The target is a matrixin family metalloprotease from Aquimarina; the chain shown may be one domain of it.

Target sequence: MKKLLLIISILSFLSCSSEEDHSPENIMDMIFVENPERTVKVNIIYVESQDSSDKSSYNLDEKEFINYLNGYYFHRLGIGLEIDESKKLINDELYDLTDNQGSEPSTFFTQSQETYDKDKINIYIIKRSNIRGIAGMGRSQRVLLTDEHLFTSTSPHEIGHALGLFHTHETGNIMSTEEKALRQSFNKEQEEKIKKRIDQINLGS

Starting nanobody, numbered sequentially from its first residue: QVQLQESGGGLVQAGGSLRLSCAASGSLSSYNRVGWYRQAPGKQREFVAISIGEGSFYAGSVKGRFTISRDNAKNTVYLQMNSLEPEDTAVYYCNVEDLEGEYWGQGTQVTVSA

Co-folded model of the target and the binder:
């Protein structure tokens, strides 16, 4: 009767809880912070086709999405993402963006200028699936995500790029180069870089 | 290496319910990301539901009607689908990701008649 042997373990459990390292900072646990030390505003931009017959109904619950990002990836760092505006962008080139040997970031940068806000993280959502291997991009406070990959590790990965992080080879790291690895956490060096970038964004740098 | 097998699909009238199961051949830890996706004929595959740790997230069109769950002791992932609509007609795919890889089932057909 292992539980009945735990009368002493109940008292030891109060002491041993601090010793067991059952940390709420585990990536598989949601962690919410009431007043994060830092916040950064996010705009959501739904990219639509000029062709009305191809216009898709985006089915994103934005509260679910921001809670996913904050609960698993950002609140544990003391960083809160806050949705500020939701917008539409009619742009066929972004809507049909495909892998083209590394020019995709330049195209994204050019075609997002109309809606870009330098004081925020700008998240562009396209309806296209992972056809030709595009799940997302991140650069210079811009994030492009396919609708299918919003609730995957692609989202925090591309936000990491948008906040100035580079790839690593560390297994389990959000910025890992391995597509099939489950990406769970940022490391301490990355956390410091993100915080510095957010401070610059908030100061109007 | 994890192998996934979906079951529980079939034909159901609108307003009905189905429960999909996804049996894993290996160990499914409480920290694996598990999810359900669907693909209707002529459409792109879309997200339905995801479970990570204690959290669950849903596409807007299924929130409140569908429930993802898992039984780690049985290495099985479930999708309870209530108040089914014809627009839910699709092939449903189970998906698991962990530190070593991503795994997909072969899918199970769900058909909702008016």
């Amino acid at each position: 009767m292992k539980k009945l042997l735990l009368i002493i373990s109940i008292l030891s459990f109060l002491s041993c809880s601090s010793e067991e390292d059952h940390s709420p900072e585990n990536i598989m646990d949601m962690i919410f912070v009431e007043n994060p030390e830092r916040t950064v505003k996010v705009n959501i931009i739904y990219v639509e086709s000029q062709d009305s017959s191809d216009k898709s109904s985006y089915n994103l619950d934005e509260k679910e999405f921001i809670n996913y990002l904050n609960g698993y990836y950002f609140h544990r760092l003391g960083i809160g993402l806050e949705i500020d505006e939701s917008k539409k962008l009619i742009n066929d080139e972004l809507y049909d963006l495909t892998d083209n040997q590394g020019s995709e970031p330049s195209t994204f940068f050019t075609q997002s200028q109309e809606t870009y806000d330098k004081d925020k993280i700008n998240i562009y959502i396209i309806k296209r699936s992972n056809i030709r291997g595009i799940a997302g991009m991140g650069r210079s406070q811009r994030v492009l995500l396919t609708d299918e990959h919003l609730f995957t590790s692609t989202s925090p990965h591309e936000i990491g790029h948008a906040l100035g992080l580079f790839h690593t080879h560390e297994t389990g790291n959000i910025m890992s180069t391995e597509e099939k690895a489950l990406r769970q956490s940022f490391n301490k060096e990355q956390e410091e870089k993100i915080k510095k970038r957010i401070d610059q964004i908030n100061l109007g740098s | 290496q994890v192998q996934l097998q979906e079951s529980g699909g079939g034909l159901v009238q609108a307003g009905g319910s189905l429960r999909l199961s996804c049996a894993a051949s290996g160990s499914l830890s409480s920290y694996n990301r598990v999810g359900w996706y669907r693909q209707a004929p002529g459409k792109q595959r879309e997200f339905v539901a995801i479970s990570i740790g204690e959290g669950s997230f849903y596409a807007g069109s299924v929130k409140g009607r569908f429930t993802i769950s898992r039984d780690n002791a049985k290495n099985t992932v479930y999708l309870q689908m209530n108040s089914l609509e014809p627009e839910d007609t699709a092939v449903y795919y189970c998906n698991v990701e962990d530190l070593e890889g991503e795994y997909w089932g072969q899918g199970t057909q769900v058909t909702v008649s008016a």

The effects described here are what a structure prediction model expects, for shapes and outcomes alike; none was measured, and real binding may differ.

## Round 1: E100N

The substitution E100N swapped a charged side chain for a smaller, neutral one in CDR3 of the nanobody. Predicted binding was about the same as for the template, the best design so far, so the starting design was kept. Neither the old Glu100 nor the new Asn100 held a steady contact with the target, which fits the flat result. One contact did disappear elsewhere: the binder's Arg33 no longer rested against the target's Thr152. The model gave that loss little weight.

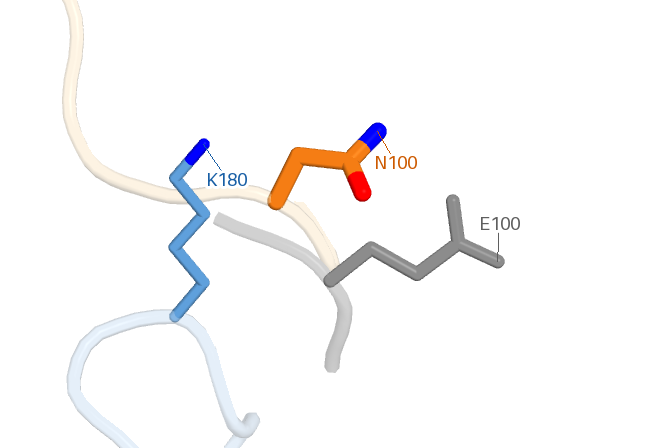
Close-up of E100N near the target's Lys180, with the old side chain in gray, the new one in orange and the target's residue in blue. Throughout, dashed lines are the polar contacts of just the one model drawn; the text goes by what most predictions agree on, which may be fewer bonds.

## Round 2: R33K + G53P + E97S

This round changed three binder loops at once: R33K in CDR1, G53P in CDR2 and E97S in CDR3. The modelled interaction became much weaker, and the template stayed as it was. Before the change, Arg33 lay against the target's Thr152, Gly53 only grazed Met28 and Tyr72, and Glu97 had no lasting partner. Afterwards the model could not place the complex with any certainty, so there are no new contacts to compare. Proline stiffens a backbone where glycine leaves it loose, which may have mattered, but with three substitutions together none can be singled out.

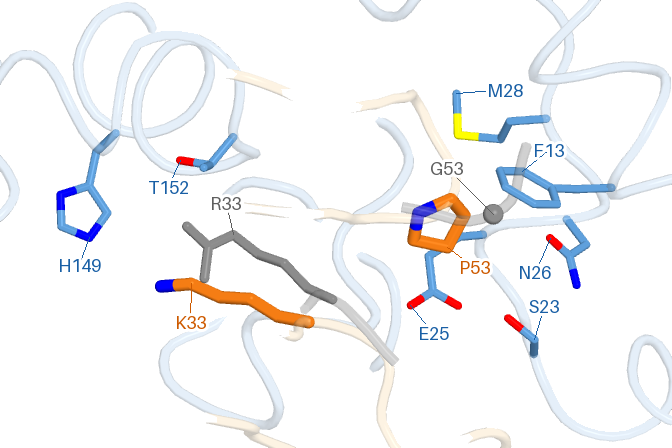
Close-up of R33K and G53P, with target residues including Met28, His149 and Thr152.

## Round 3: E54A

In CDR2, E54A removed a negative charge and most of a side chain. No real change in predicted binding followed, and the template was not replaced. Glu54 had sat near the target's Asp29, which is also negative, an arrangement that looks unfavorable on paper. The new Ala54 merely brushed the target's Tyr72. Since taking the charge away brought no expected gain, the repulsion was probably mild.

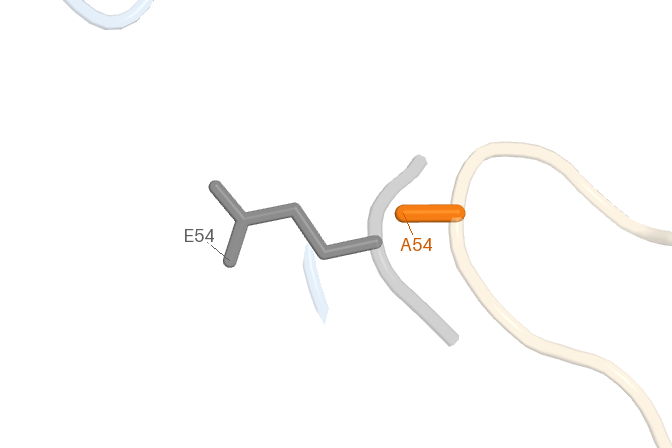
Close-up of E54A, where no target residue is close enough to be drawn.

## Round 4: N32E

N32E put a negative charge into CDR1 in place of a neutral polar group. It was expected to hurt, and the modelled interaction was plainly weaker than the template's, which was retained. Asn32 had made no steady contact, whereas Glu32 lay against the target's Met28. Other contacts appeared too: the binder's Arg33 gained a hydrogen bond to Tyr73 and packing on Ser153, and the backbone of its Tyr58 bonded to Glu64. The count of contacts therefore points the wrong way. One possible reason is that a charged group gains little from a greasy methionine while giving up some of its water.

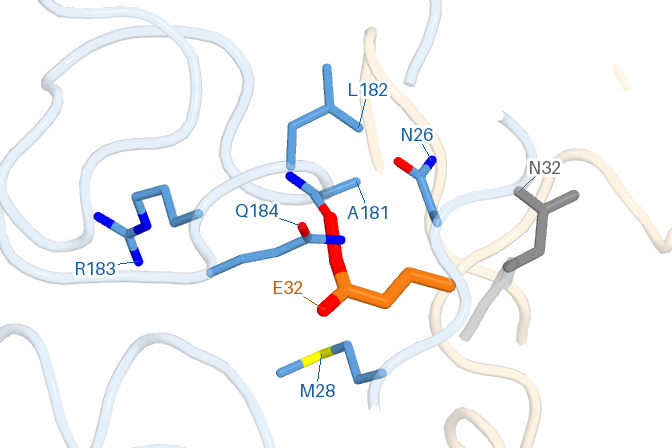
Close-up of N32E, with target residues including Met28, Ala181 and Leu182.

## Round 5: Y31F + I52K + L99R

Three substitutions came together again: Y31F in CDR1, I52K in CDR2 and L99R in CDR3. Predicted binding was stronger, and this triple variant became the new template.

Position 31 had no steady target contact before or after. At position 52, the isoleucine had packed on the target's Met28, Tyr68 and Tyr72; the lysine kept only Tyr72, along with the backbone hydrogen bond to that residue. At position 99, arginine covered the target's Leu182 just as leucine had. Elsewhere, the binder's Asn32 now reached Ala181, and the backbone of Tyr58 bonded to Glu64. Both new charges are positive, which may suit a target surface containing several acidic residues, but this round cannot divide the credit among the three.

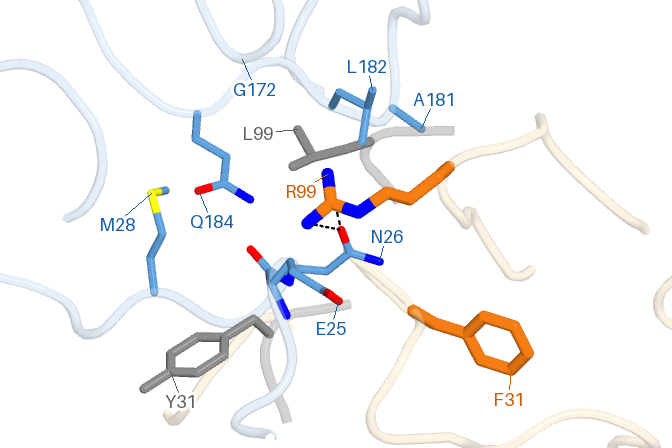
Close-up of L99R and Y31F, with target residues including Glu25, Ala181 and Leu182.

## Round 6: E97Q

E97Q, in CDR3, kept the side chain's length and shape almost unchanged but removed its negative charge. The expected damage was large: the modelled interaction was much weaker, and the template from round 5 stayed in place. In that template Glu97 packed on the target's Ala181. With Gln97, the model no longer settled on a trustworthy arrangement. Contact with an alanine does not explain why a charge should matter. Because charge is the main difference between the two side chains, though, it is the likeliest thing missed, whether its role lies at the interface or within the nanobody.

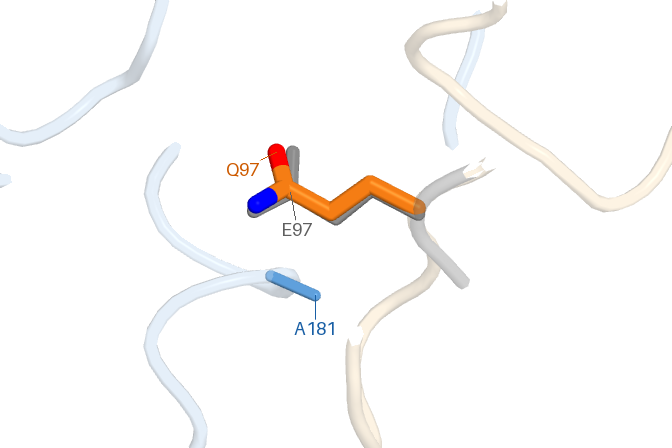
Close-up of E97Q, laid onto the earlier design's pose, with the target's Ala181.

## Round 7: N32R

Position 32 in CDR1 was revisited, this time with a long, positively charged side chain: N32R. Predicted binding fell steeply, so the template was unchanged. There, the side chain of Asn32 made a hydrogen bond to the backbone of the target's Ala181 and packed on the same residue. Arg32 left the model without a reliable placement. Glutamate had also been predicted to hurt here, although on the earlier template, so the sign of the charge may matter less than its presence. A bulky charged group seems a poor match for the small, nonpolar Ala181.

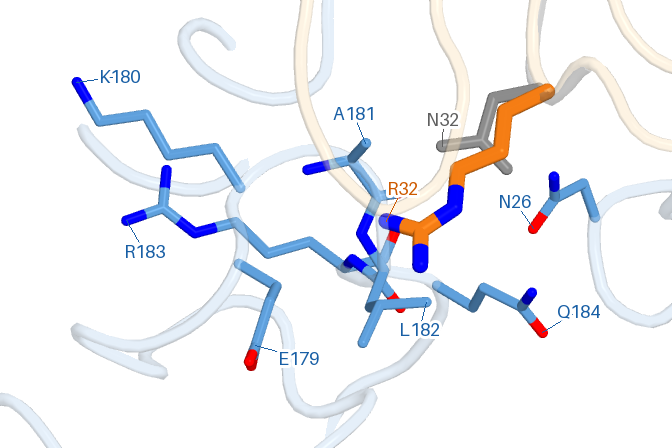
Close-up of N32R, laid onto the earlier design's pose, with target residues including Glu179, Ala181 and Leu182.

## Round 8: A59N

At the end of CDR2, A59N replaced a tiny side chain with a larger polar one. This was expected to hurt, and predicted binding was plainly weaker; the template held. Ala59 had only skimmed the target's Asn59, while the binder's new Asn59 packed on it. The neighboring Ser61 of the binder paid for this: it had formed hydrogen bonds to the target's Asn59 through both its backbone and its side chain, and now merely packed there. The extra bulk probably disturbed a close polar fit.

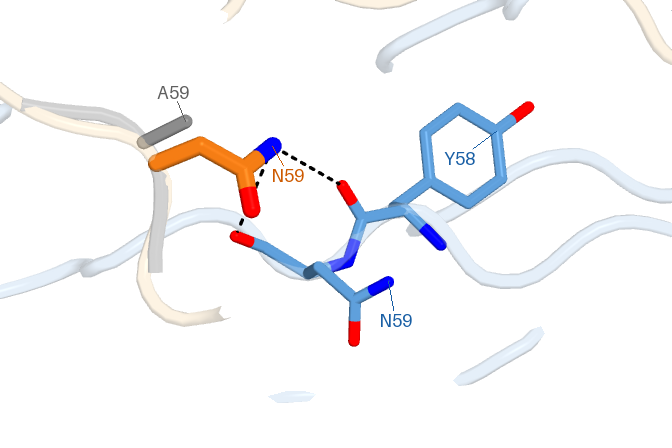
Close-up of A59N, with the target's Tyr58 and Asn59.

## Round 9: F57W

F57W exchanged one aromatic side chain in CDR2 for a larger one. The modelled interaction got much weaker, and the template was kept. Phe57 touched more of the target than any other binder residue, packing on Met30, Glu64, Tyr68, Tyr72 and Phe151. With Trp57 the model lost confidence in how the two proteins meet. Both side chains are aromatic, so size is the plainer explanation: a position already surrounded by five target residues may have no room for a second ring.

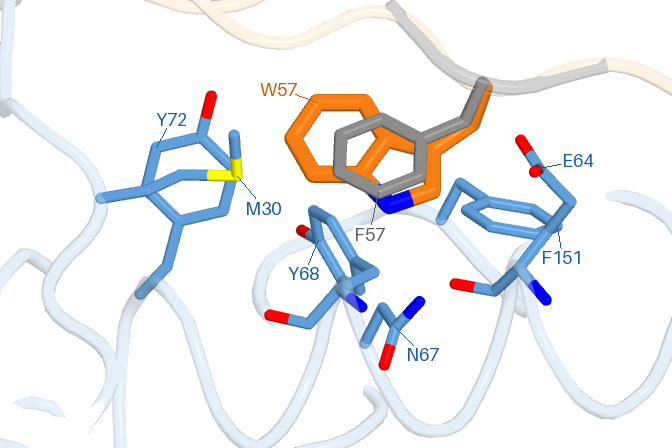
Close-up of F57W, laid onto the earlier design's pose, with target residues including Met30, Tyr68, Tyr72 and Phe151.

## Round 10: G55P

Also in CDR2, G55P traded the most flexible residue for the most rigid. Predicted binding was far weaker than the template's, which remained in use. Gly55 has no side chain to offer, but its backbone made a hydrogen bond to the target's Tyr72. Pro55 gave no dependable arrangement of the complex. Proline's ring restricts the backbone, and that probably prevented the loop from keeping the shape this bond needs.

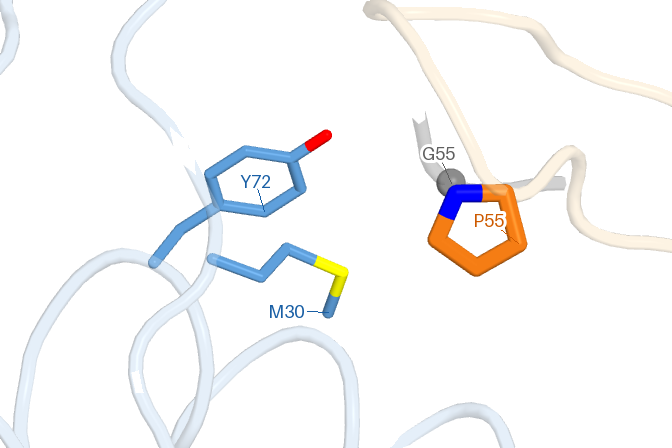
Close-up of G55P, with the target's Met30 and Tyr72.

## Round 11: N32V

A third substitution at position 32, N32V, brought in a compact, nonpolar side chain. The modelled interaction got stronger, and the variant became the new template. Asn32's hydrogen bond to the backbone of the target's Ala181 was gone. In its place, Val32 packed on both Ile27 and Ala181, and the binder's Lys52 picked up a hydrogen bond to Tyr73. A nonpolar side chain facing an isoleucine and an alanine is a natural pairing, which may outweigh the lost hydrogen bond. It also fits the predicted harm from glutamate and arginine at this position.

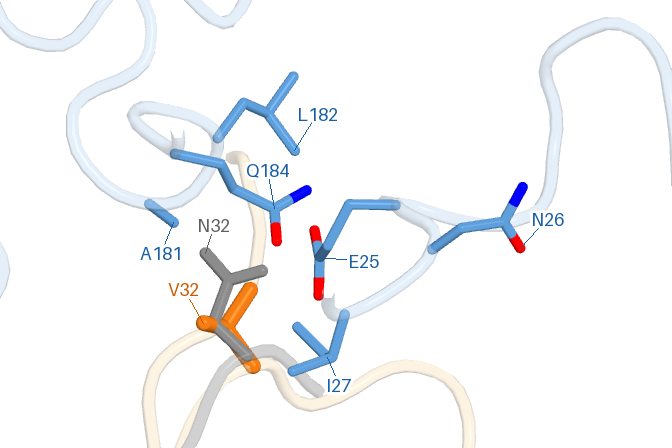
Close-up of N32V, with target residues including Ile27, Ala181 and Leu182.

## Round 12: E100N

The substitution from round 1, E100N, was tried again in CDR3, now on the improved template. This time it was expected to help: predicted binding was stronger, and Asn100 was carried forward. The contacts offer no explanation, because neither Glu100 nor Asn100 held a steady contact with the target. What can be said is that the same substitution was neutral on the starting design and favorable here, so its effect appears to depend on the surrounding sequence.

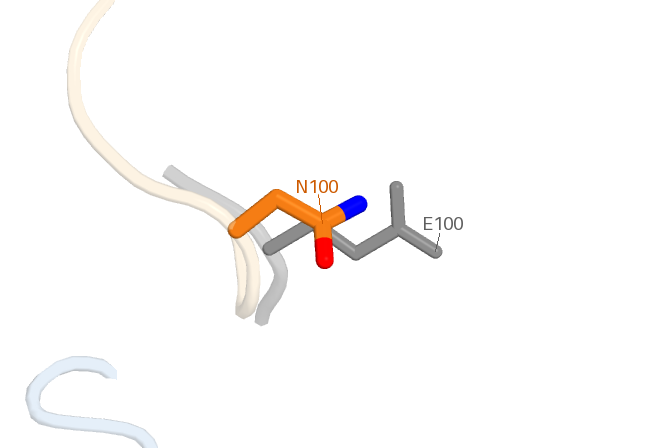
Close-up of E100N on the later template, where no target residue is close enough to be drawn.

## Round 13: S29H + V32I + D98L

This round combined S29H and V32I in CDR1 with D98L in CDR3. Predicted binding hardly moved, and the template stayed. Ser29 had grazed the target's Glu25, a touch that His29 did not keep. Ile32 packed on Ile27 and Ala181 exactly as Val32 had, and position 98 only brushed Ala181 with either side chain. Such similar contacts agree with a level result, though small opposing effects could be hidden among the three.

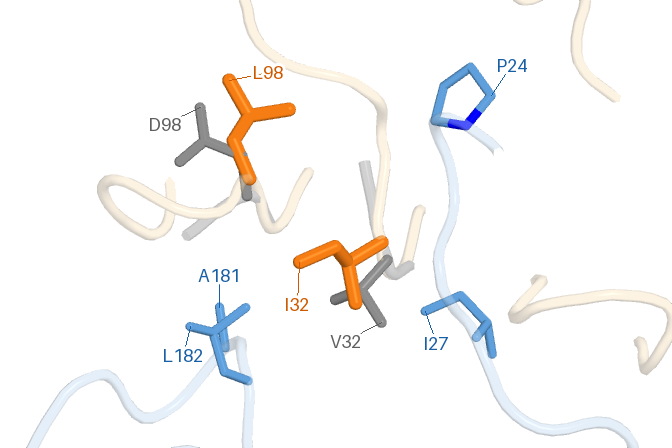
Close-up of V32I and D98L, with the target's Pro24, Ile27, Ala181 and Leu182.

## Round 14: A59F

A59F placed a large aromatic ring at the end of CDR2. The modelled interaction became much weaker, and the template was left alone. Both Ala59 and Phe59 packed on the target's Asn59, so the direct contact survived. Around it, the binder's Ser61 lost its backbone hydrogen bond to Asn59, and Gln44 no longer packed on Lys127. As with asparagine in round 8, added size at this position probably pushed neighboring contacts out of place.

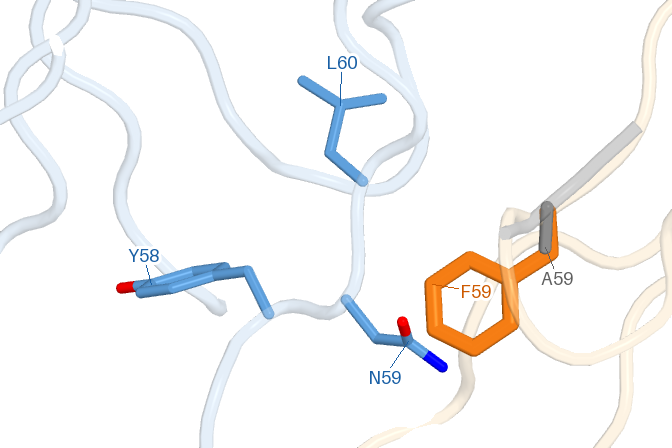
Close-up of A59F, with the target's Tyr58, Asn59 and Leu60.

## Round 15: R99L

R99L returned CDR3 position 99 to the leucine of the starting design, leaving the rest of the template intact. It was expected to hurt: predicted binding was plainly weaker, and Arg99 was retained. Arg99 formed a salt bridge with the target's Glu179 and packed on Leu182. Leu99 kept Leu182 and added Pro24, but it could not replace the pairing of opposite charges, which is the likely reason for the loss.

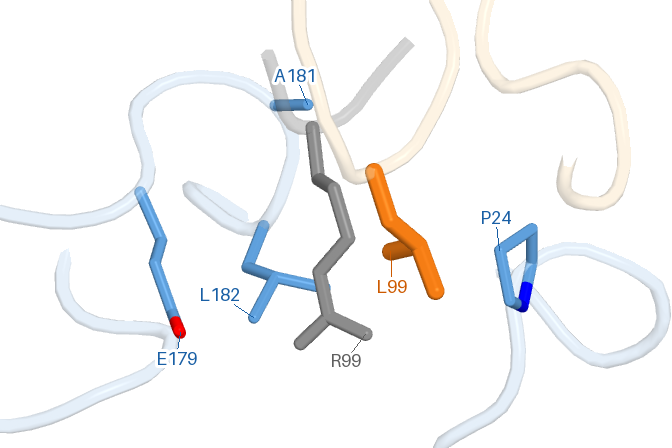
Close-up of R99L, with the target's Pro24, Glu179, Ala181 and Leu182.

## The final design

The best design overall was the template from round 12, which carries Y31F + N32V + I52K + L99R + E100N. Its predicted binding is far stronger than that of the starting nanobody.

Final nanobody: QVQLQESGGGLVQAGGSLRLSCAASGSLSSFVRVGWYRQAPGKQREFVAISKGEGSFYAGSVKGRFTISRDNAKNTVYLQMNSLEPEDTAVYYCNVEDRNGEYWGQGTQVTVSA

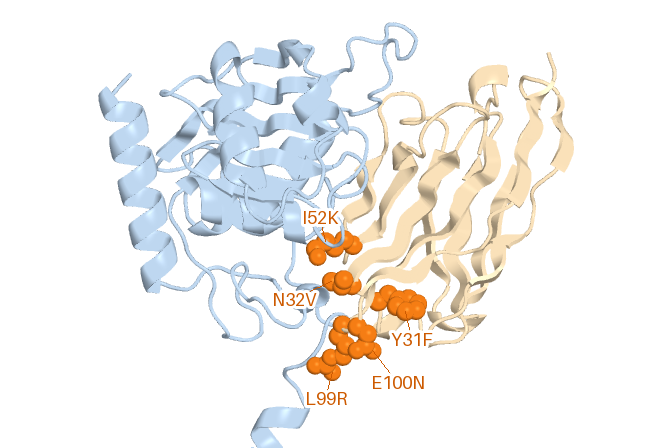
The whole final complex, with the target in pale blue, the binder in pale orange and the side chains that differ from the start as orange spheres.

## What this target wants from a binder

The predictions favor a CDR2 that stays close to its original form. Phe57 sits among Met30, Glu64, Tyr68, Tyr72 and Phe151 of the target, and even tryptophan appeared too large. Position 55 should remain glycine, whose backbone bonds to Tyr72; proline is to be avoided. Position 59 wants something as small as alanine, since asparagine and phenylalanine both weakened the modelled interaction and disturbed Ser61's bonds to the target's Asn59.

In CDR1, position 32 favors a compact nonpolar side chain against Ile27 and Ala181. Valine did best, isoleucine looked equivalent within a combined change, and either charge was expected to hurt.

In CDR3, position 99 favors arginine, which can pair with Glu179 while covering Leu182. Glu97 should keep its charge, even though its contacts do not show why. Asn100 helped only on the later template.

Other points are less certain. Lys52 and Phe31 were only tested together with L99R, and Arg33 and Gly53 only in a combined change that failed in the model. Removing the charge of Glu54 made no difference. The framework's salt bridges, from Arg45 to Glu148 and from Lys63 to Asp61 and Glu64, were never altered; keeping them is sensible, but their importance remains untested.